# Side-chain preferences of a nanobody designed against a Thalassolituus methyltransferase

The target was a class I SAM-dependent methyltransferase from Thalassolituus, possibly a single domain of the full protein.

Target sequence: MSEWDAYADQWDSDERVIHYSQQAYQSLTQAINCDGLTILDFGCGTGRLTELLHPQAKRIVAVDSSEKMIGVLAAKNLPKAEPLAIGLNSSNSQPMHNTFDLIVASSVCAFLPDYQASLVLFRQLLKPQGYFVQWDWQKEAGDPAPGFTAEEIQAAFDQCLFKTISLQQAFTMQQGEDEVPVIMGIAQKRDQTGGCL

Its site combined N-terminal helices, several loops and neighbouring strands, and was approached by a 122-residue nanobody.

Starting binder: EVQLQASGGGFVQPGGSLRLSCAASGATTRIGIIGWFRQAPGKEREFVSAITTDSTGKHYYADSVKGRFTISRDNSKNTVYLQMNSLRAEDTATYYCAWRDLLIFSREWDYWGQGTQVTVSS

Predicted starting complex, target first:
Amino acid sequence: MSEWDAYADQWDSDERVIHYSQQAYQSLTQAINCDGLTILDFGCGTGRLTELLHPQAKRIVAVDSSEKMIGVLAAKNLPKAEPLAIGLNSSNSQPMHNTFDLIVASSVCAFLPDYQASLVLFRQLLKPQGYFVQWDWQKEAGDPAPGFTAEEIQAAFDQCLFKTISLQQAFTMQQGEDEVPVIMGIAQKRDQTGGCL
Amino acid sequence: EVQLQASGGGFVQPGGSLRLSCAASGATTRIGIIGWFRQAPGKEREFVSAITTDSTGKHYYADSVKGRFTISRDNSKNTVYLQMNSLRAEDTATYYCAWRDLLIFSREWDYWGQGTQVTVSS
């Protein structure tokens, strides 16, 4: 049972969740042609990004460890989407190695127990030349909280044998009178064999 | 509306130990971070330590307290502890706990408890 289960019933009606997913979708499709792709939506929640990508994708595997979140996605009846209530890791992902053209992780990476281990996993799941895209809260250096600086993402991409395609603020979210930046990182799997870490 | 109750302060000799507690309650306490700050007279409030309230329990320490202080959380209660060992005179301050909501993009520590006094003196 995931701590995220408590949010599932109201997720799709939250105006901030709606706006975030629309901005993530717009920033993604401005940078990557998603037509006909096999996509992993990692940490998909109720599948808002899956819904937006669904018309143009060939296939979407949408994973989240929250059974309630996945239940909401499954009820949307998206024929090209495969919702899975699973915490995807190295021990249960072998059938999916070299499967995906694109992996998306929208507001997920800051909450992972081991970000670099997850990047290693994503590299294994991607086809050669496949793309990984993340969106996360951009924080200032030294901020004692989850979220990323651009430097943290760049270092992790380098260490995990990704080529950085883009690393920039993609949009902001309104928080009272403040605008909170969201950083988007786009990485491409490199064609070499090599360790990460 | 998060409510925070800090406790456990007191007098201690240099080299001694204290354990502070921060009890948190409120509507959306599951995805956030509880932090400890301190303020000595005539100084600005400074960060001490923090721990996330999700299952990962990510934790953070100011350089001045690494190796001496340990932050922990009781998963069955919404309570965070700061174990302070090898205390020094410069650790004398009022200690505050605070909450920051990570789900709603908060960049500020929006909720603060009342302080608890820690005095390290020979």
């Amino acid at each position: 049972m995931s701590e995220w289960d408590a949010y599932a019933d109201q997720w799709d009606s939250d105006e901030r969740v709606i706006h975030y997913s629309q901005q993530a979708y717009q920033s993604l499709t401005q940078a990557i042609n998603c037509d006909g792709l096999t996509i992993l939506d990692f940490g998909c929640g109720t599948g808002r990004l899956t819904e937006l990508l669904h018309p143009q994708a060939k296939r979407i595997v949408a994973v989240d460890s929250s059974e309630k979140m996945i239940g909401v996605l499954a009820a949307k009846n998206l024929p090209k989407a495969e919702p899975l209530a699973i915490g995807l890791n190295s021990s249960n992902s072998q059938p999916m190695h070299n499967t995906f053209d694109l992996i998306v992780a929208s507001s997920v990476c800051a909450f992972l127990p081991d970000y670099q281990a997850s990047l290693v996993l994503f590299r294994q799941l991607l086809k050669p030349q496949g793309y990984f895209v993340q969106w996360d809260w951009q924080k200032e250096a030294g901020d004692p909280a989850p979220g990323f600086t651009a430097e943290e993402i760049q270092a992790a991409f380098d260490q995990c044998l990704f080529k950085t395609i883009s690393l920039q603020q993609a949009f902001t979210m309104q928080q009272g009178e403040d605008e909170v930046p969201v950083i988007m990182g786009i990485a491409q799997k490199r064609d070499q064999t090599g360790g990460c870490l | 509306e998060v409510q925070l109750q800090a406790s456990g302060g007191g007098f201690v000799q240099p080299g001694g130990s204290l354990r502070l507690s921060c009890a948190a309650s409120g509507a959306t306490t599951r995805i956030g971070i509880i932090g400890w700050f301190r303020q000595a007279p005539g100084k600005e409030r400074e960060f001490v330590s923090a721990i996330t309230t999700d299952s990962t329990g990510k934790h953070y320490y100011a350089d001045s307290v690494k190796g001496r202080f340990t932050i922990s959380r009781d998963n069955s209660k919404n309570t965070v502890y700061l174990q302070m060992n090898s205390l020094r005179a410069e650790d004398t301050a009022t200690y505050y706990c605070a909450w920051r909501d990570l789900l709603i993009f908060s960049r500020e520590w929006d909720y603060w408890g009342q302080g608890t006094q820690v005095t390290v003196s020979s």

Structures and binding effects alike came from computational prediction and are plausible estimates, not measurements. Numbering runs sequentially along each chain and follows no antibody scheme. Every edit was made in the binder, and each mutant was compared with the template, the best design up to that point.

## CDR3 and its flanking loops

The first mutant combined p.Thr29Gly, p.Ile104Phe and p.Phe105Tyr, and the modelled interaction became stronger. Gly29 in CDR1 formed a backbone hydrogen bond to target Tyr7, where threonine had made no steady contact. In CDR3, Ile104 had rested against target Arg16; phenylalanine also reached Val17 and Trp137, with a backbone hydrogen bond to Gln175. Tyr105 kept target Trp137 and Val180, added Lys139 and hydrogen-bonded to Asp143. Credit could not be divided among the edits, and all three entered the template.

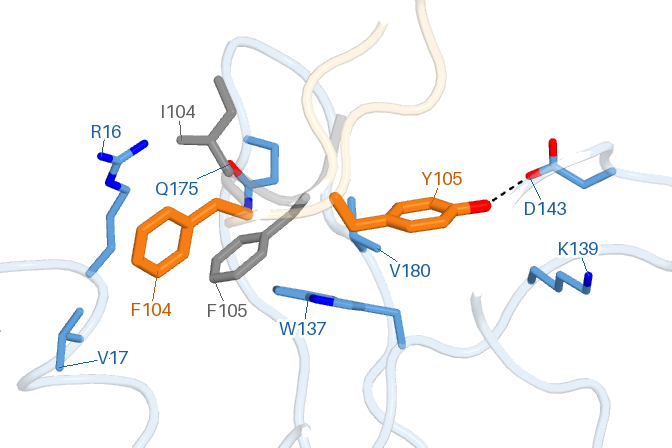
The p.Ile104Phe and p.Phe105Tyr edits (old side chains gray, new orange) with target Arg16, Val17, Trp137 and Asp143 (blue). Each close-up shows one of several predicted models, with close polar atoms joined by dashes; the text goes by what most predictions agree on, which may be fewer bonds.

For p.Thr56Ile with p.Tyr105Met, the predicted effect was negative. Ile56 in CDR2 lay against target Pro113 just as threonine had. Met105 gave up tyrosine's packing and its hydrogen bond to target Asp143, only grazing Gln175 and Val180. A flexible chain may sit poorly here, although either edit could have contributed. Neither was kept.

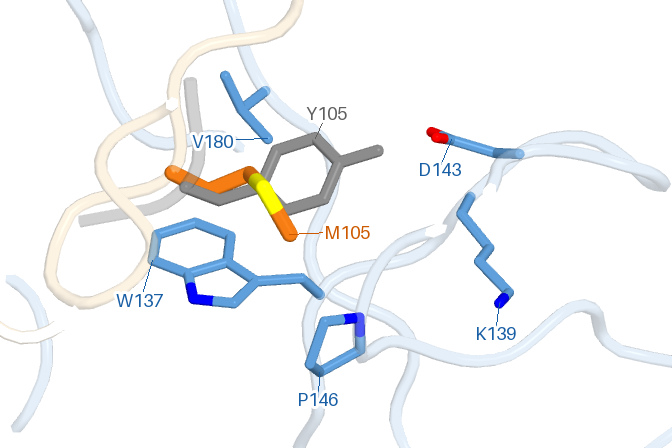
The p.Tyr105Met edit beside target Trp137, Lys139, Asp143 and Val180.

Pairing p.Ile34Thr with p.Tyr105Pro was predicted to be beneficial. CDR1 position 34 had no steady target contact in either form. Pro105 retained only target Trp137, and binder Gly29 lost its hydrogen bond. However, binder Leu102 gained target Phe111, Phe104 gained target Trp11, and the Arg107 backbone bonded to target Asp178. Proline restricts backbone motion and may have settled CDR3 into a better fit. Both edits were carried forward.

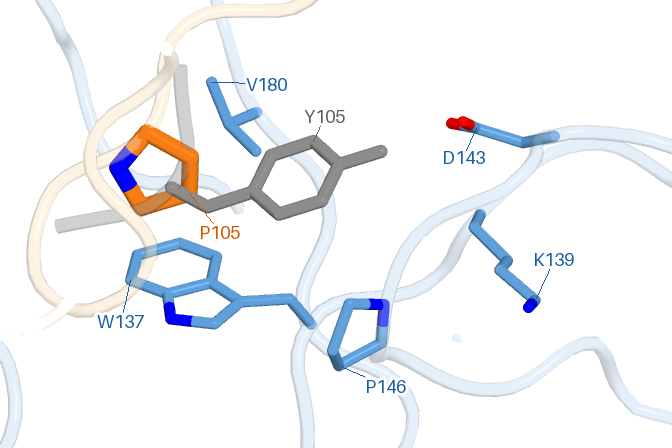
The p.Tyr105Pro edit with target Trp137, Lys139, Asp143 and Val180.

## The target's acidic residues

The single CDR2 edit p.Asp54Asn weakened the modelled interaction. Asp54 had stood near the like charge of target Glu3, whereas asparagine only brushed Glu3 and Phe111. Removing an apparent repulsion might have been expected to help, so the contacts did not explain the result. The template kept aspartate.

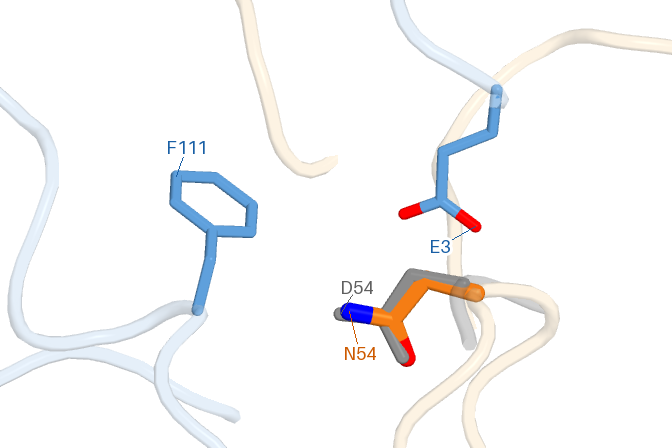
The p.Asp54Asn edit near target Glu3 and Phe111.

In CDR3, p.Ser106Thr and p.Glu108Lys together had a positive predicted effect. Ser106 had skimmed the target, while threonine, with its extra methyl group, packed against target Gln175 and Asp178. Position 108 made only marginal contact with Asp178 before and after, though a positive charge plausibly suited that acidic neighbourhood. The template took both edits, their separate effects unresolved.

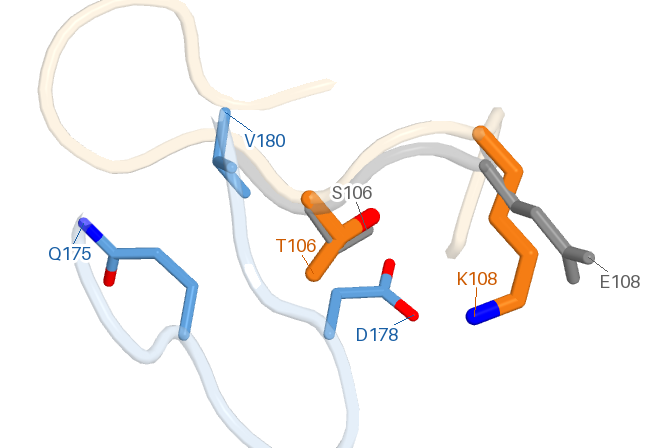
The p.Ser106Thr and p.Glu108Lys edits facing target Gln175, Asp178 and Val180.

## The N-terminal aromatic surface

The mutant carrying p.Ile31Glu and p.Ser55Gly was predicted to be strongly deleterious. Ile31 in CDR1 had packed against target Glu3, Tyr7 and Phe111, with a backbone hydrogen bond to Tyr7; glutamate scarcely reached Trp4. In CDR2, Gly55 lost serine's backbone and side-chain hydrogen bonds to target Glu3. Placing a charge on an aromatic surface and removing a polar anchor were both likely costs. The pair was discarded.

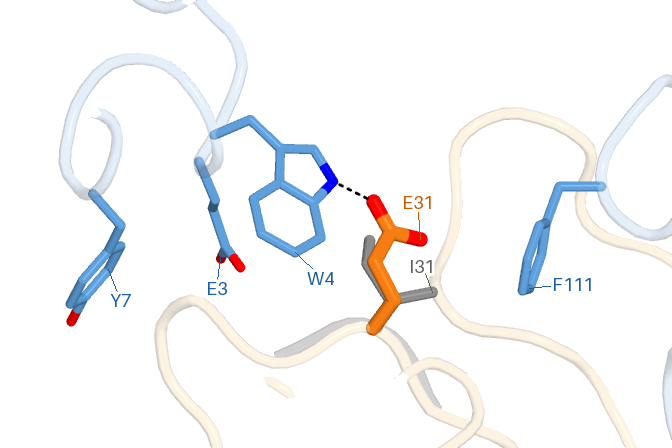
The p.Ile31Glu edit against target Glu3, Trp4, Tyr7 and Phe111.

With the reversion p.Phe104Ile, the modelled interaction became much weaker. Phenylalanine had spanned target Trp11, Arg16 and Val17, but isoleucine met only Arg16 and Gln175, and binder Arg107 lost its packing against target Asp178. This isolated edit suggested that a broad ring was needed to cover the patch. Phe104 stayed.

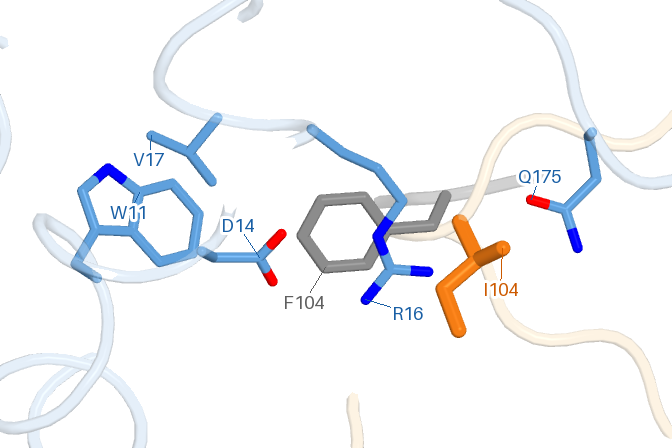
The p.Phe104Ile edit among target Trp11, Arg16, Val17 and Gln175.

## The Asp143–Pro146 loop and its surroundings

A large negative effect was predicted for p.Arg100Asp with p.Leu102Phe, both in CDR3. Asp100 lost arginine's salt bridge to target Asp143 and found no steady partner. Phe102 kept leucine's contacts with target Phe111 and Pro146 and added Ala145, but binder Ile31 lost its packing on target Glu3 and Phe111. The charge reversal, crowding by the ring, or both may have been responsible. The template was unchanged.

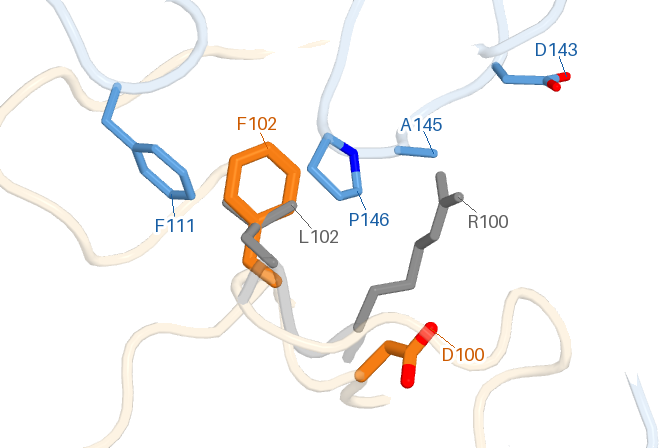
The p.Arg100Asp and p.Leu102Phe edits with target Phe111, Asp143, Ala145 and Pro146.

On its own, p.Arg100Trp was predicted to be deleterious. Tryptophan lay against target Ala145 in place of the salt bridge to Asp143, and binder Thr106 lost target Asp178. Nonpolar contact apparently could not replace the charge pair, and arginine was retained.

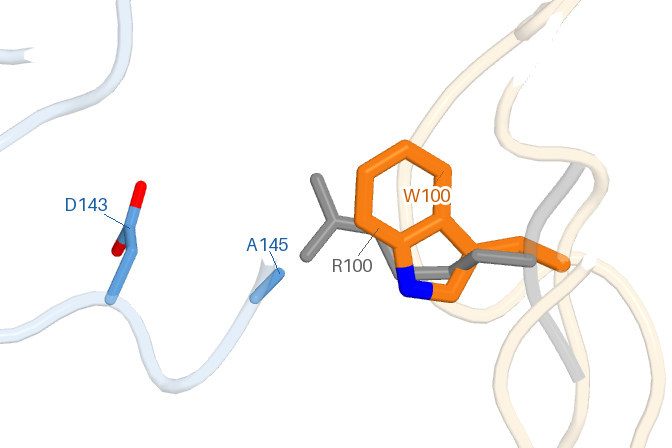
The p.Arg100Trp edit beside target Asp143 and Ala145.

The modelled interaction weakened with p.Thr52Val in CDR2. Threonine and valine are similar in shape and both packed against target Pro146, so the contacts offered no explanation. The hydroxyl may have had a role within the binder. Thr52 remained.

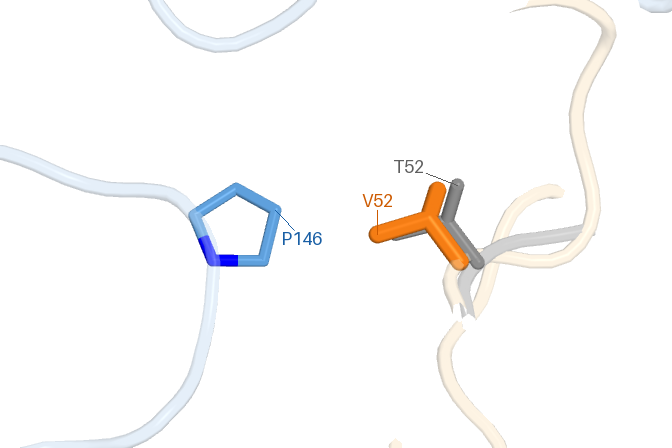
The p.Thr52Val edit next to target Pro146.

Combining p.Asp54Leu with p.Trp109Lys gave a strongly negative predicted effect. Asp54 had been close to target Glu3, and Trp109 in CDR3 had only grazed target Pro144. The mutant could not be placed reliably on the target, so its contacts were unknown. Trp109 might have supported the binder's own loop, but neither edit could be singled out, and both were dropped.

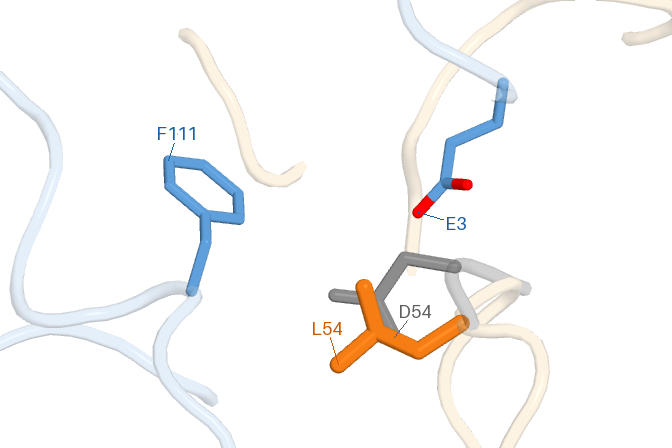
The p.Asp54Leu edit near target Glu3 and Phe111, with the mutant laid onto the template's pose.

## CDR3 positions 103 and 104, with CDR2

The edit p.Leu103Tyr was predicted to be deleterious. Leucine had nestled among target Trp4, Tyr7, Trp11 and Phe111, its backbone hydrogen-bonded to Trp137. Tyrosine kept only Tyr7 and Trp11 and formed a hydrogen bond to target Asp14, while binder Phe104 shifted away from Trp11. The larger side chain seemed to disturb the loop's fit, and it was not adopted.

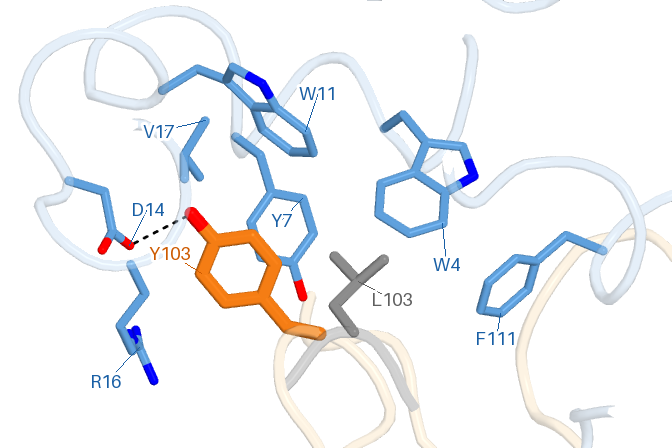
The p.Leu103Tyr edit among target Trp4, Tyr7, Trp11, Asp14 and Phe111.

At the same position, p.Leu103Val strengthened the modelled interaction. Valine lost target Phe111 but preserved the packing on Trp4, Tyr7 and Trp11 and the backbone bond to Trp137. No new contact explained the gain; a compact, branched side chain perhaps fitted with less strain. Val103 joined the template.

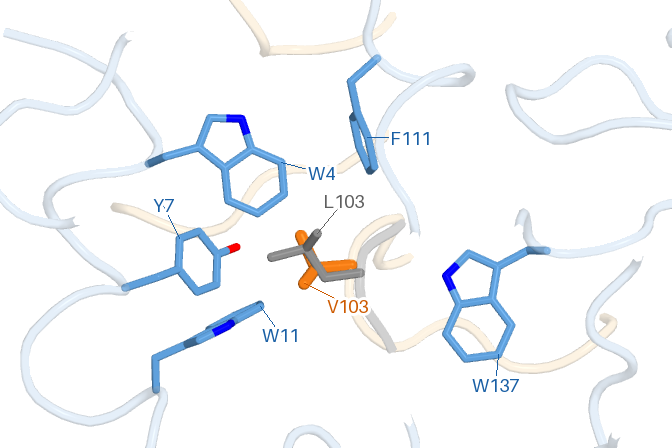
The p.Leu103Val edit with target Trp4, Tyr7, Trp11, Phe111 and Trp137.

The predicted effect of p.Asp54Phe with p.Phe104Arg was negative. Phe54 kept aspartate's packing on target Glu3, shed the like charge and reached Phe111. Arg104 formed a salt bridge with target Asp14, but left Trp11 and Val17 and brought a positive charge near Arg16. The template's salt bridge from binder Lys108 to target Asp178 also disappeared. These losses may have outweighed the gains, and neither edit was retained.

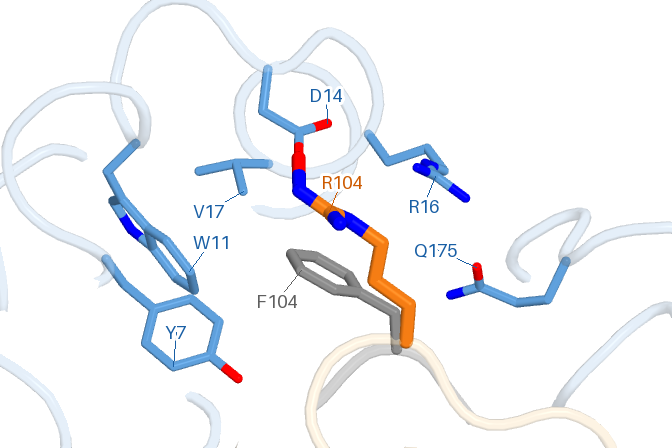
The p.Phe104Arg edit near target Trp11, Asp14, Arg16 and Val17.

Together, p.Thr52Ser and p.Val103Leu made the modelled interaction weaker. Ser52 lost threonine's contact with target Pro146, while Leu103 regained target Phe111 and binder Gly29 again bonded to target Tyr7. The result agreed with the earlier preference for valine, although serine may have added to the cost. The template stood.

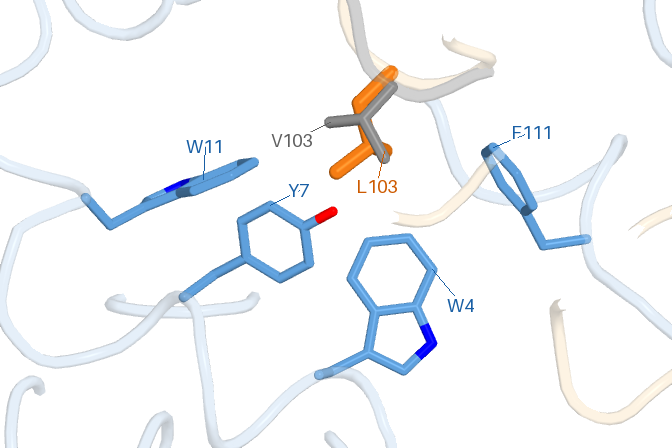
The p.Val103Leu edit against target Trp4, Tyr7, Trp11 and Phe111.

## The complex as a whole

The best design carried p.Thr29Gly, p.Ile34Thr, p.Leu103Val, p.Ile104Phe, p.Phe105Pro, p.Ser106Thr and p.Glu108Lys. Its modelled interaction was much stronger than that of the starting binder, and its interface was predicted with confidence.

Final binder: EVQLQASGGGFVQPGGSLRLSCAASGATGRIGITGWFRQAPGKEREFVSAITTDSTGKHYYADSVKGRFTISRDNSKNTVYLQMNSLRAEDTATYYCAWRDLVFPTRKWDYWGQGTQVTVSS

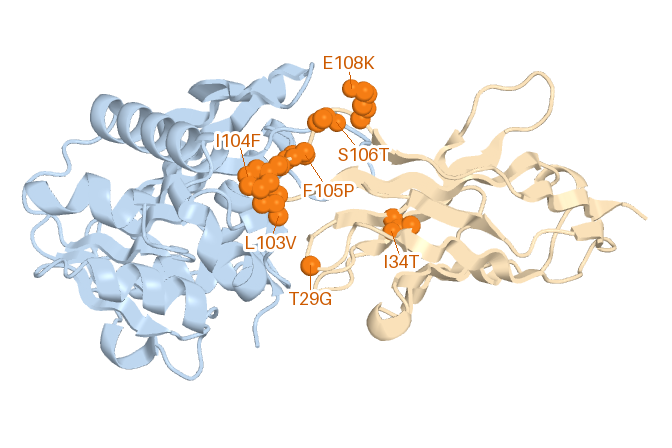
The whole final complex, with the target pale blue, the binder pale orange and side chains differing from the start as orange spheres.

On the target's N-terminal helical surface, the predictions favored hydrophobic binder residues of the right size: isoleucine at 31, compact valine at 103 and an aromatic ring at 104. Around it, they favored Arg100 paired with target Asp143 and Thr52 against target Pro146. Binder Ser55, bonded to target Glu3, and Leu102 were replaced only in paired edits, so their importance was less certain. Likewise, Pro105 against target Trp137, and Thr106 and Lys108 near target Asp178, were supported only in combinations.

The predictions argued against bulk at binder position 103, loss of the ring at 104 or of the positive charge at 100, and probably an acid at 31. Every mutant that replaced binder Asp54 also fared worse, despite the nearby like charge. An added contact or a relieved repulsion did not by itself make the modelled interaction stronger.